# Side-chain substitutions in a minibinder against FabZ

Target, the 3-hydroxyacyl-[acyl-carrier-protein] dehydratase FabZ from Alphaproteobacteria: MTKPGEHEASANLSAILEAIPHRYPFLLIDRITEYVAYEHAVMLKNVTINEGFFQGHFPEHPVMPGVLVVEAMAQAAGVFAVRSIGKEGQDHIVYLMGLDSVRFRRPVVPGDQLWIRVEKQRIRENVWRVGATAEVDGERAAEAVLTAMIRHRDQWTEDG

Starting minibinder, 78 residues: MTERELLERAIERRREEIERAAREDGIELETAIRLLRVLLEIDDGDVSIKGSPRFFEIFFKIAFRVLLDALAEAARER

Structure prediction before any mutation:
Amino acid sequence: MTKPGEHEASANLSAILEAIPHRYPFLLIDRITEYVAYEHAVMLKNVTINEGFFQGHFPEHPVMPGVLVVEAMAQAAGVFAVRSIGKEGQDHIVYLMGLDSVRFRRPVVPGDQLWIRVEKQRIRENVWRVGATAEVDGERAAEAVLTAMIRHRDQWTEDG
Amino acid sequence: MTERELLERAIERRREEIERAAREDGIELETAIRLLRVLLEIDDGDVSIKGSPRFFEIFFKIAFRVLLDALAEAARER
């Protein structure tokens, strides 16, 4: 149970690994830096020159693709939602069901720290609508509103 | 050829793949292409799209392939 006034300013990688199933090389979130259940979270991605998506990149323009920035925001939303409902470590999967208002405002490049803020807008049953922003050096780099569904892995196989 | 033009050609080469993914969820092809163009930073603006988890899984895979196709073509033109 989350206690009043809980301010867990930072959580290590293990907390992320318990919340979502993404692993190397698809996991994009490095650390939880701020978290308030059912309200918001802030997470960090360090963008390095060694990222796999920079391989084969143009020598003059190493830029993190916008689609991967959105993927990072989706992973952050997943961690936020699973941790809020107290189901980390219980094999839940977060599925994307909607994208709204997607916008990119500046390039994200190697050396940047991408600060991703996710904020609850609405919850209906296991479906979450989450506002997401990503910032670099205090400047907005991207924004989107995501609709995600949280399901236990065993329900994945019930369709068969 | 500009990065924009390379991306637009890569999208066109995968048009039928995009259409199949969109059709399964009743999503119009042009809506799916518009979302892809926004995600690839070719277009600005709002797009709202709802779909099944399967649509988004396939759609992001297509988006990555389009990006890789454009990069490979740019390398050949150097």

The site combines a target strand, running from Tyr95 to Phe104, with a largely nonpolar patch around Pro65, Val67 and Val70 and a loop bearing His57, Phe58 and His61. Binder residues 47 to 51 pair with the target strand through backbone hydrogen bonds. The binder's helices 2 and 3 cover the nonpolar surface, while helix 1 and the far end of helix 3 reach target Phe58.

All structures and binding effects described here are predicted by computation, and none has been measured. Substitutions are always in the binder, and each design is built on and compared with the best one so far, called the reference.

## Helix 2 and the region around the paired strand

Leu39Gln, in helix 2, sends computed binding sharply down. The original leucine lies against target Val67 and Val70, and its backbone hydrogen-bonds to that of Val67. The glutamine design cannot be placed reliably on the target, so its contacts are unknown. A polar amide is probably costly to bury between these valines, and Leu39 stays.

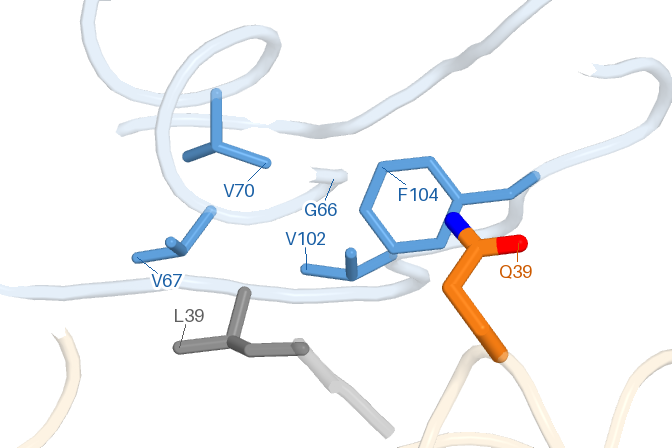
Leu39Gln overlaid on the earlier design's pose, with the old side chain in gray, the new one in orange and target residues, including Val67, Val70 and Phe104, in blue. Only one of the repeated predictions is pictured each time, with dashes for its possible hydrogen bonds; the text follows the consensus of the predictions, so the two can differ.

Val47Ala in the strand and Leu71Glu in helix 3 together come out ahead in the prediction. Ala47 keeps the backbone hydrogen bond to target Ser101 and adds another to Val102, while residue 71 shifts from target Phe58 to Gly56. Binder Ser48 now rests against target Asp100 and bonds to the Ser101 backbone, and binder Glu3 gains a hydrogen bond to target His61. The smaller alanine may let the strands settle together, and glutamate may suit the rim of the site, but their effects cannot be separated. Both enter the reference.

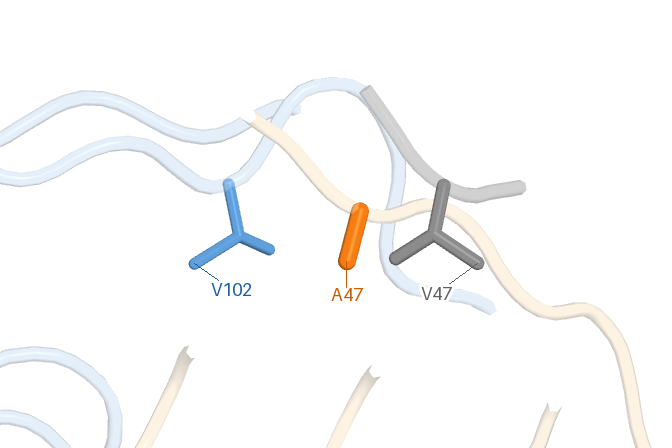
Val47Ala beside target Val102.

With Arg54Gln, near the start of helix 3, computed binding is essentially unchanged. The arginine has no consistent partner on the target, and the glutamine only grazes target Trp156. The position appears peripheral to the interface, and the reference keeps Arg54.

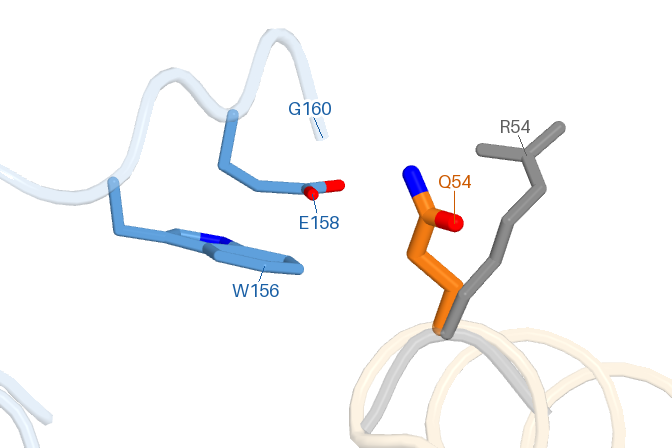
Arg54Gln with target Trp156, Glu158 and Gly160.

The design carrying Asp46Glu, in the loop before the strand, outperforms the reference in silico. Either acid touches target Ser101 and Arg103, but the longer glutamate also approaches the like charge of target Glu143. Elsewhere, binder Leu39 gains contact with target Phe104, and binder Phe64 loses contact with target Leu68. Extra reach beside the positive Arg103 might help, although these mixed changes do not clearly explain the gain. Glu46 is carried forward.

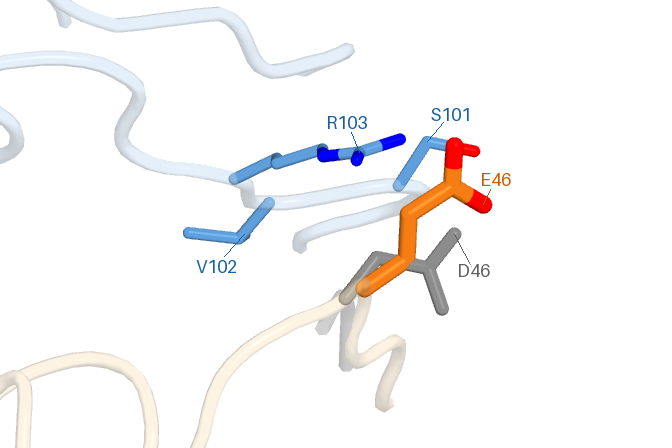
Asp46Glu next to target Ser101, Val102 and Arg103.

## Helix 2 beside target Val102 and Phe104

Val38Leu comes out behind in the prediction. Leucine meets the same target residues as valine, Val102 and Phe104, and binder Ala63 picks up a contact with target Val67. Nothing in these contacts accounts for the decline. The shorter, beta-branched valine may simply fit the space better, and it is retained.

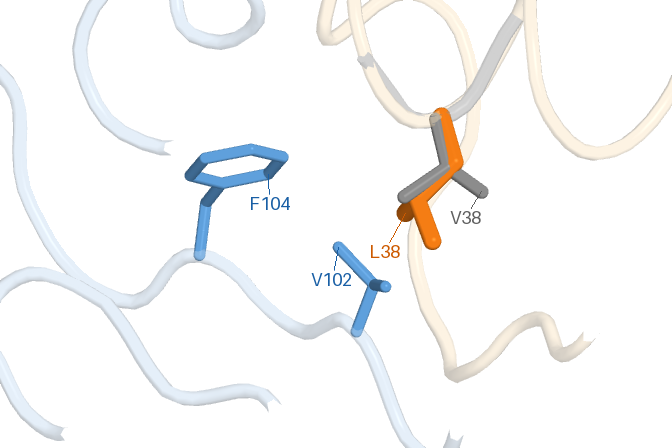
Val38Leu facing target Val102 and Phe104.

Leu39Ala lowers computed binding. Alanine still touches target Val67 and Phe104 and adds a backbone hydrogen bond to Gly66, but it no longer reaches Val70. Binder Val38 also parts from target Val102, binder Phe60 parts from target Leu99, and the bond from binder Glu3 to target His61 disappears. A methyl group probably leaves this hydrophobic patch underfilled, loosening the surrounding interface. The reference keeps leucine.

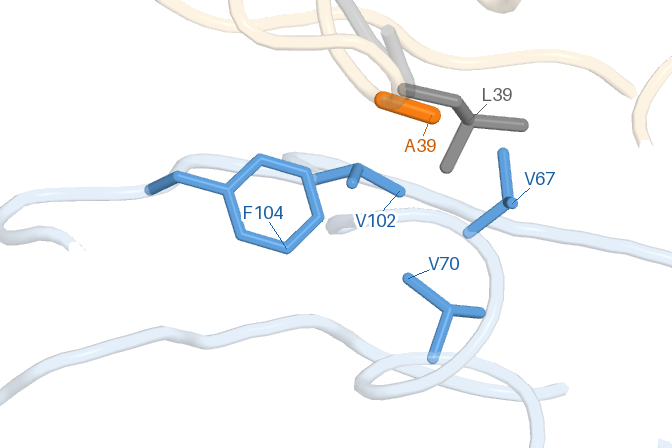
Leu39Ala among target Val67, Val70, Val102 and Phe104.

## The strand, the loops and the outer helices

Combining Ile49Leu in the strand with Phe64His in helix 3 raises computed binding. Residue 49 makes the same backbone hydrogen bond to target Leu99 as before. His64 settles against target Leu68, where the reference's phenylalanine has no lasting contact, and binder Glu46 is no longer close to target Glu143. Either the added packing or the eased repulsion could contribute, and neither substitution can be credited alone. This design becomes the reference.

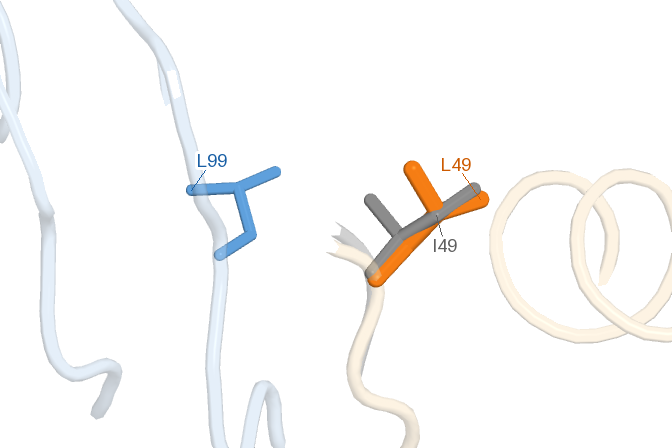
Ile49Leu alongside target Leu99.

Gly51Lys, in the loop just after the strand, underperforms in silico by a wide margin. The backbone hydrogen bond to target Met97 survives, but binder Leu35 and Val38 both lose target Val102, and binder Glu3 loses its bond to target His61. Glycine can adopt backbone angles that other residues disfavor, so lysine may strain this turn and shift the helices. Gly51 remains.

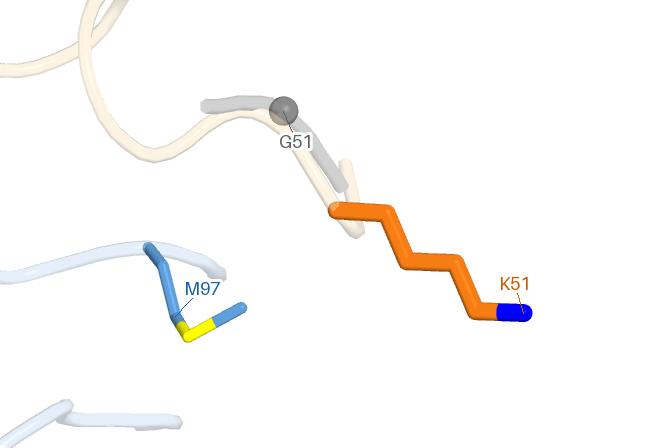
Gly51Lys near target Met97.

Leu7Pro in helix 1, paired with Glu71Val in helix 3, falls far behind in the prediction. Leu7 leans on target Phe58, whereas proline finds no stable contact. Val71 keeps target Gly56 but gives up His57. Binder Glu3 loses its bond to target His61 and binder Glu41 its packing against target Gly66, although helix 3 gains contacts with target Val67 and His57. Proline lacks the amide hydrogen that a helix needs and is a plausible cause, but valine is also a modest helix former and may share the blame. Neither is adopted.

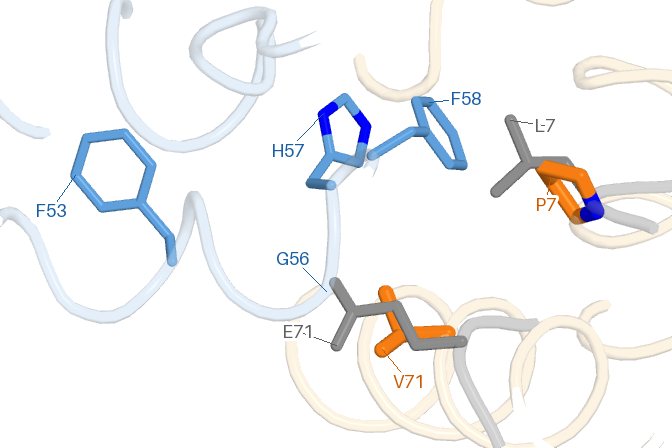
Glu71Val and Leu7Pro around target Phe53, Gly56, His57 and Phe58.

Glu41Gln, in the loop after helix 2, comes out about level in the prediction. Both side chains hydrogen-bond to the backbone of target Gly66 and lie against Gly66 and Phe104, which suggests that the negative charge is dispensable here. Binder Glu46 moves back toward target Glu143 and binder Glu71 loses target His57, with no evident net effect. The reference retains Glu41.

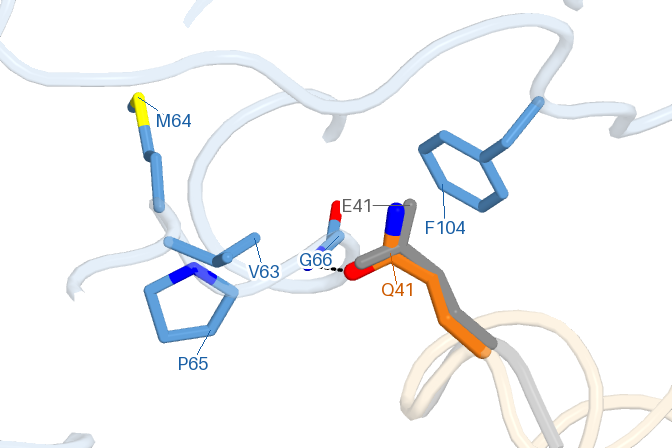
Glu41Gln with target Val63, Met64, Pro65, Gly66 and Phe104.

## Helix 3 and the contacts along the target strand

When Leu35Met in helix 2 is joined by Leu67Phe in helix 3, computed binding drops steeply. Methionine preserves the contacts with target Leu99 and Val102, and Phe67 adds target His57 to the existing contact with Pro65. Binder Pro53 also gains target Trp156. However, binder Glu71 loses His57, and binder Glu3 no longer bonds to target His61. The aromatic ring may crowd this target loop, though the pair alone cannot establish that. The reference is unchanged.

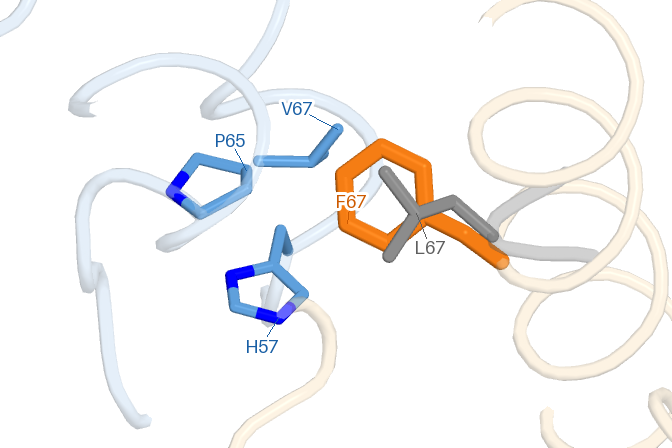
Leu67Phe beside target His57, Pro65 and Val67.

Ala47Val with Leu67Tyr strongly underperforms in silico. Val47 keeps the backbone hydrogen bonds to target Ser101 and Val102, so that pairing does not require alanine. It also presses against Val102, while binder Leu35 and Val38 lose their hold on that residue. Tyr67 stays on target Pro65 and bonds to the backbone of target Phe53, but the bond from binder Glu3 to target His61 is lost. Added bulk at either position could displace neighbors at a cost greater than the new contacts repay. Both substitutions are discarded.

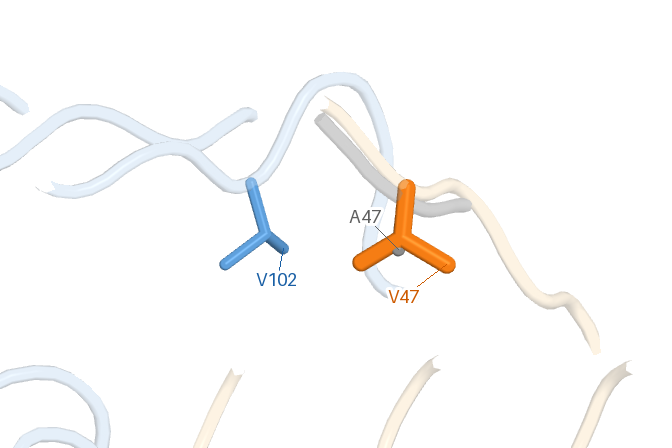
Ala47Val next to target Val102.

The adjacent strand substitutions Ala47Trp and Ser48Ala leave the design far behind in the prediction. Trp47 keeps the backbone bond to target Ser101 but not the one to Val102. Ala48 still touches target Asp100, yet lacks the hydroxyl that bonds to the Ser101 backbone. Helix 2 also loses contacts with target Val102 and Phe104, and binder Glu3 loses its bond to target His61. An oversized indole, the missing hydroxyl or both may unsettle the pairing, and Ala47 and Ser48 stay.

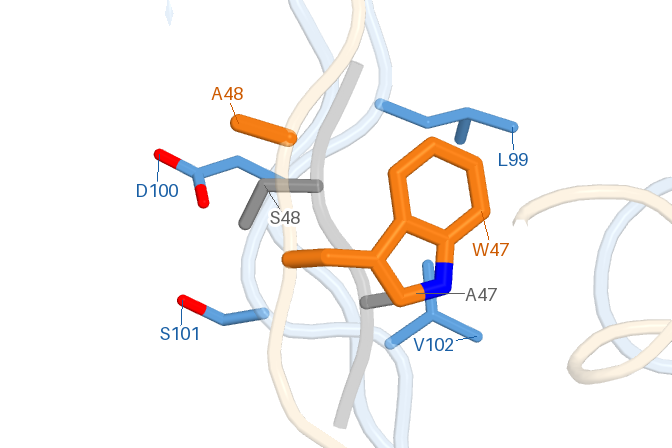
Ala47Trp and Ser48Ala along target Leu99, Asp100, Ser101 and Val102.

Glu71Met makes little difference to computed binding. Methionine lies against target Gly56 and His57 just as glutamate does, suggesting that a long, flexible side chain serves here with or without a charge. Binder His64 slips off target Leu68 and binder Glu46 nears target Glu143, so neither change looks decisive. Glu71 is kept.

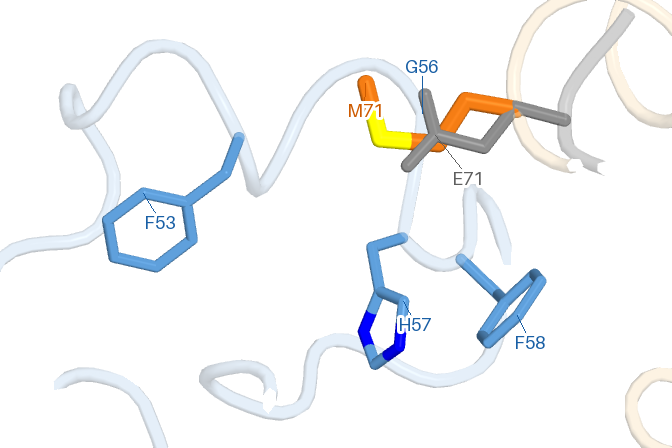
Glu71Met with target Phe53, Gly56, His57 and Phe58.

## Helix 1 and the nonpolar face of helix 2

Glu3Gly in helix 1 and Leu39Phe in helix 2 together cause a large fall in computed binding. Glycine gives up the contacts with target Phe58 and His61, including the hydrogen bond. Phe39 holds target Val67 and Val70 but trades Phe104 for Leu99 and Val102, while binder Leu35 loses Leu99. The ring may intrude on its neighbor's space, and glycine may weaken helix 1 as well as its attachment. Their shares are unresolved, and neither is carried forward.

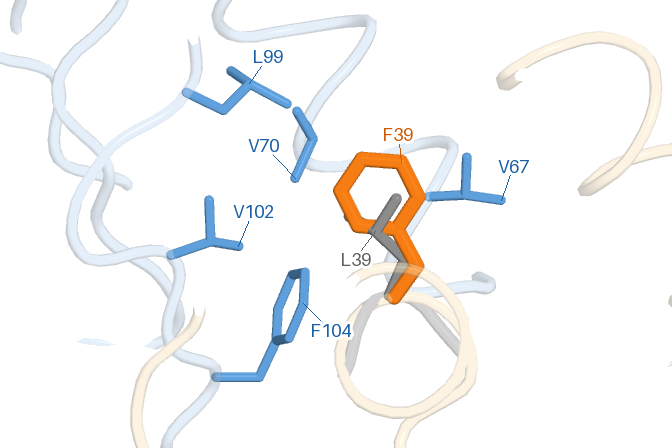
Leu39Phe among target Val67, Val70, Leu99, Val102 and Phe104.

Leu35Met on its own roughly matches the reference in silico. Methionine, hydrophobic and similar in volume, covers target Leu99 and Val102 as leucine does. This points to Leu67Phe, alone or in combination, as the source of the loss in the earlier paired design. The reference keeps Leu35.

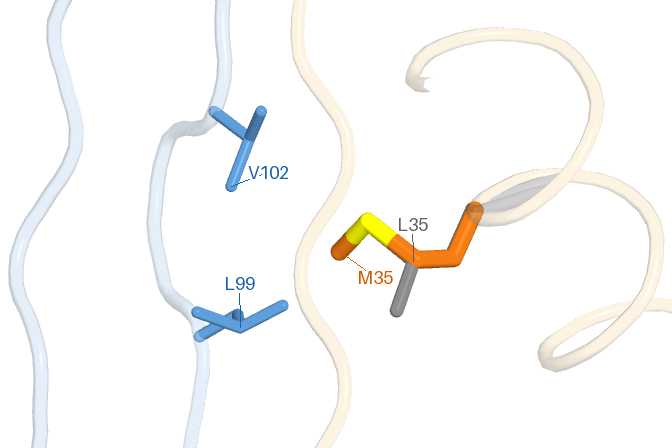
Leu35Met facing target Leu99 and Val102.

Leu35Trp, at the same position, comes out far behind in the prediction. Tryptophan makes no persistent contact with the target, leaving Leu99 and Val102 without this partner. Binder Val38 separates from target Val102 and Phe104, and binder Leu39 from target Val70, although binder Leu49 now touches Leu99. The indole is probably too large for the space and lifts helix 2 away. Leucine is retained.

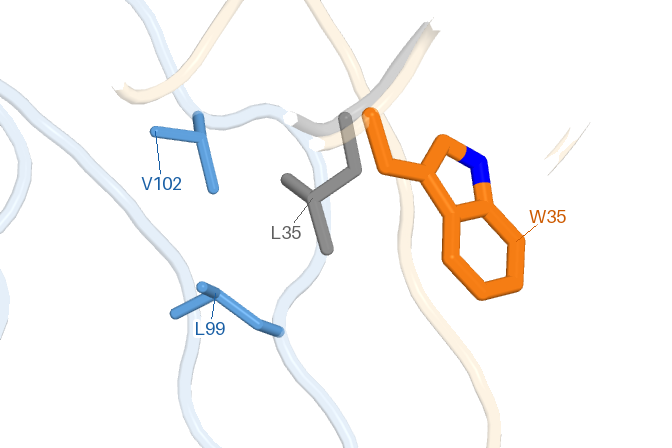
Leu35Trp with target Leu99 and Val102.

## The interface as a whole

The best design carries Asp46Glu, Val47Ala, Ile49Leu, Phe64His and Leu71Glu. It far outperforms the starting minibinder in silico, and its interface is predicted with confidence.

Final sequence: MTERELLERAIERRREEIERAAREDGIELETAIRLLRVLLEIDDGEASLKGSPRFFEIFFKIAHRVLLDAEAEAARER

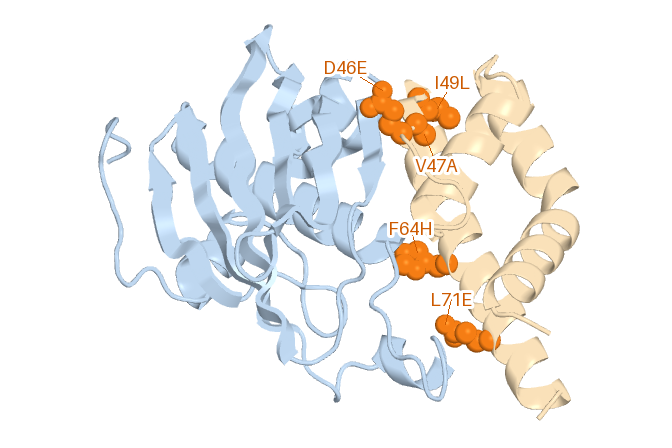
The final complex, with the target in pale blue, the binder in pale orange and the side chains that differ from the start as orange spheres.

The predictions favor a binder strand paired closely with the target backbone from Met97 to Val102. In the best design, this segment has a small Ala47, a hydrogen-bonding Ser48, an aliphatic Leu49 and glycine at the turn at 51. Just before it, glutamate is preferred to aspartate at 46, the only retained substitution tested alone.

Beside the strand, the predictions favor moderately sized hydrophobic side chains on helix 2: leucine or methionine at 35, valine at 38 and leucine at 39, covering target Val67, Val70, Leu99, Val102 and Phe104. Binder Pro53, Phe56 and Phe60 extend the packing over target residues 95 to 99, though they are never varied. Binder His64 meets target Leu68, and binder Leu67 meets target Pro65.

At the rim, binder Glu3 and Leu7 engage target Phe58. The bond from Glu3 to target His61 is missing in most designs with lower computed binding, perhaps because it reflects how well the whole binder is seated. Charge seems less important at binder positions 41, 54 and 71, which accept glutamine, glutamine and methionine, respectively.

The predictions disfavor tryptophan at 35, leucine at 38, alanine or glutamine at 39, and lysine at 51. On the less direct evidence of paired substitutions, they also disfavor aromatic rings at 39, 47 and 67 and helix-breaking residues in helix 1. Overall, they favor side chains that fill their own space while leaving the strand pairing and neighboring contacts intact.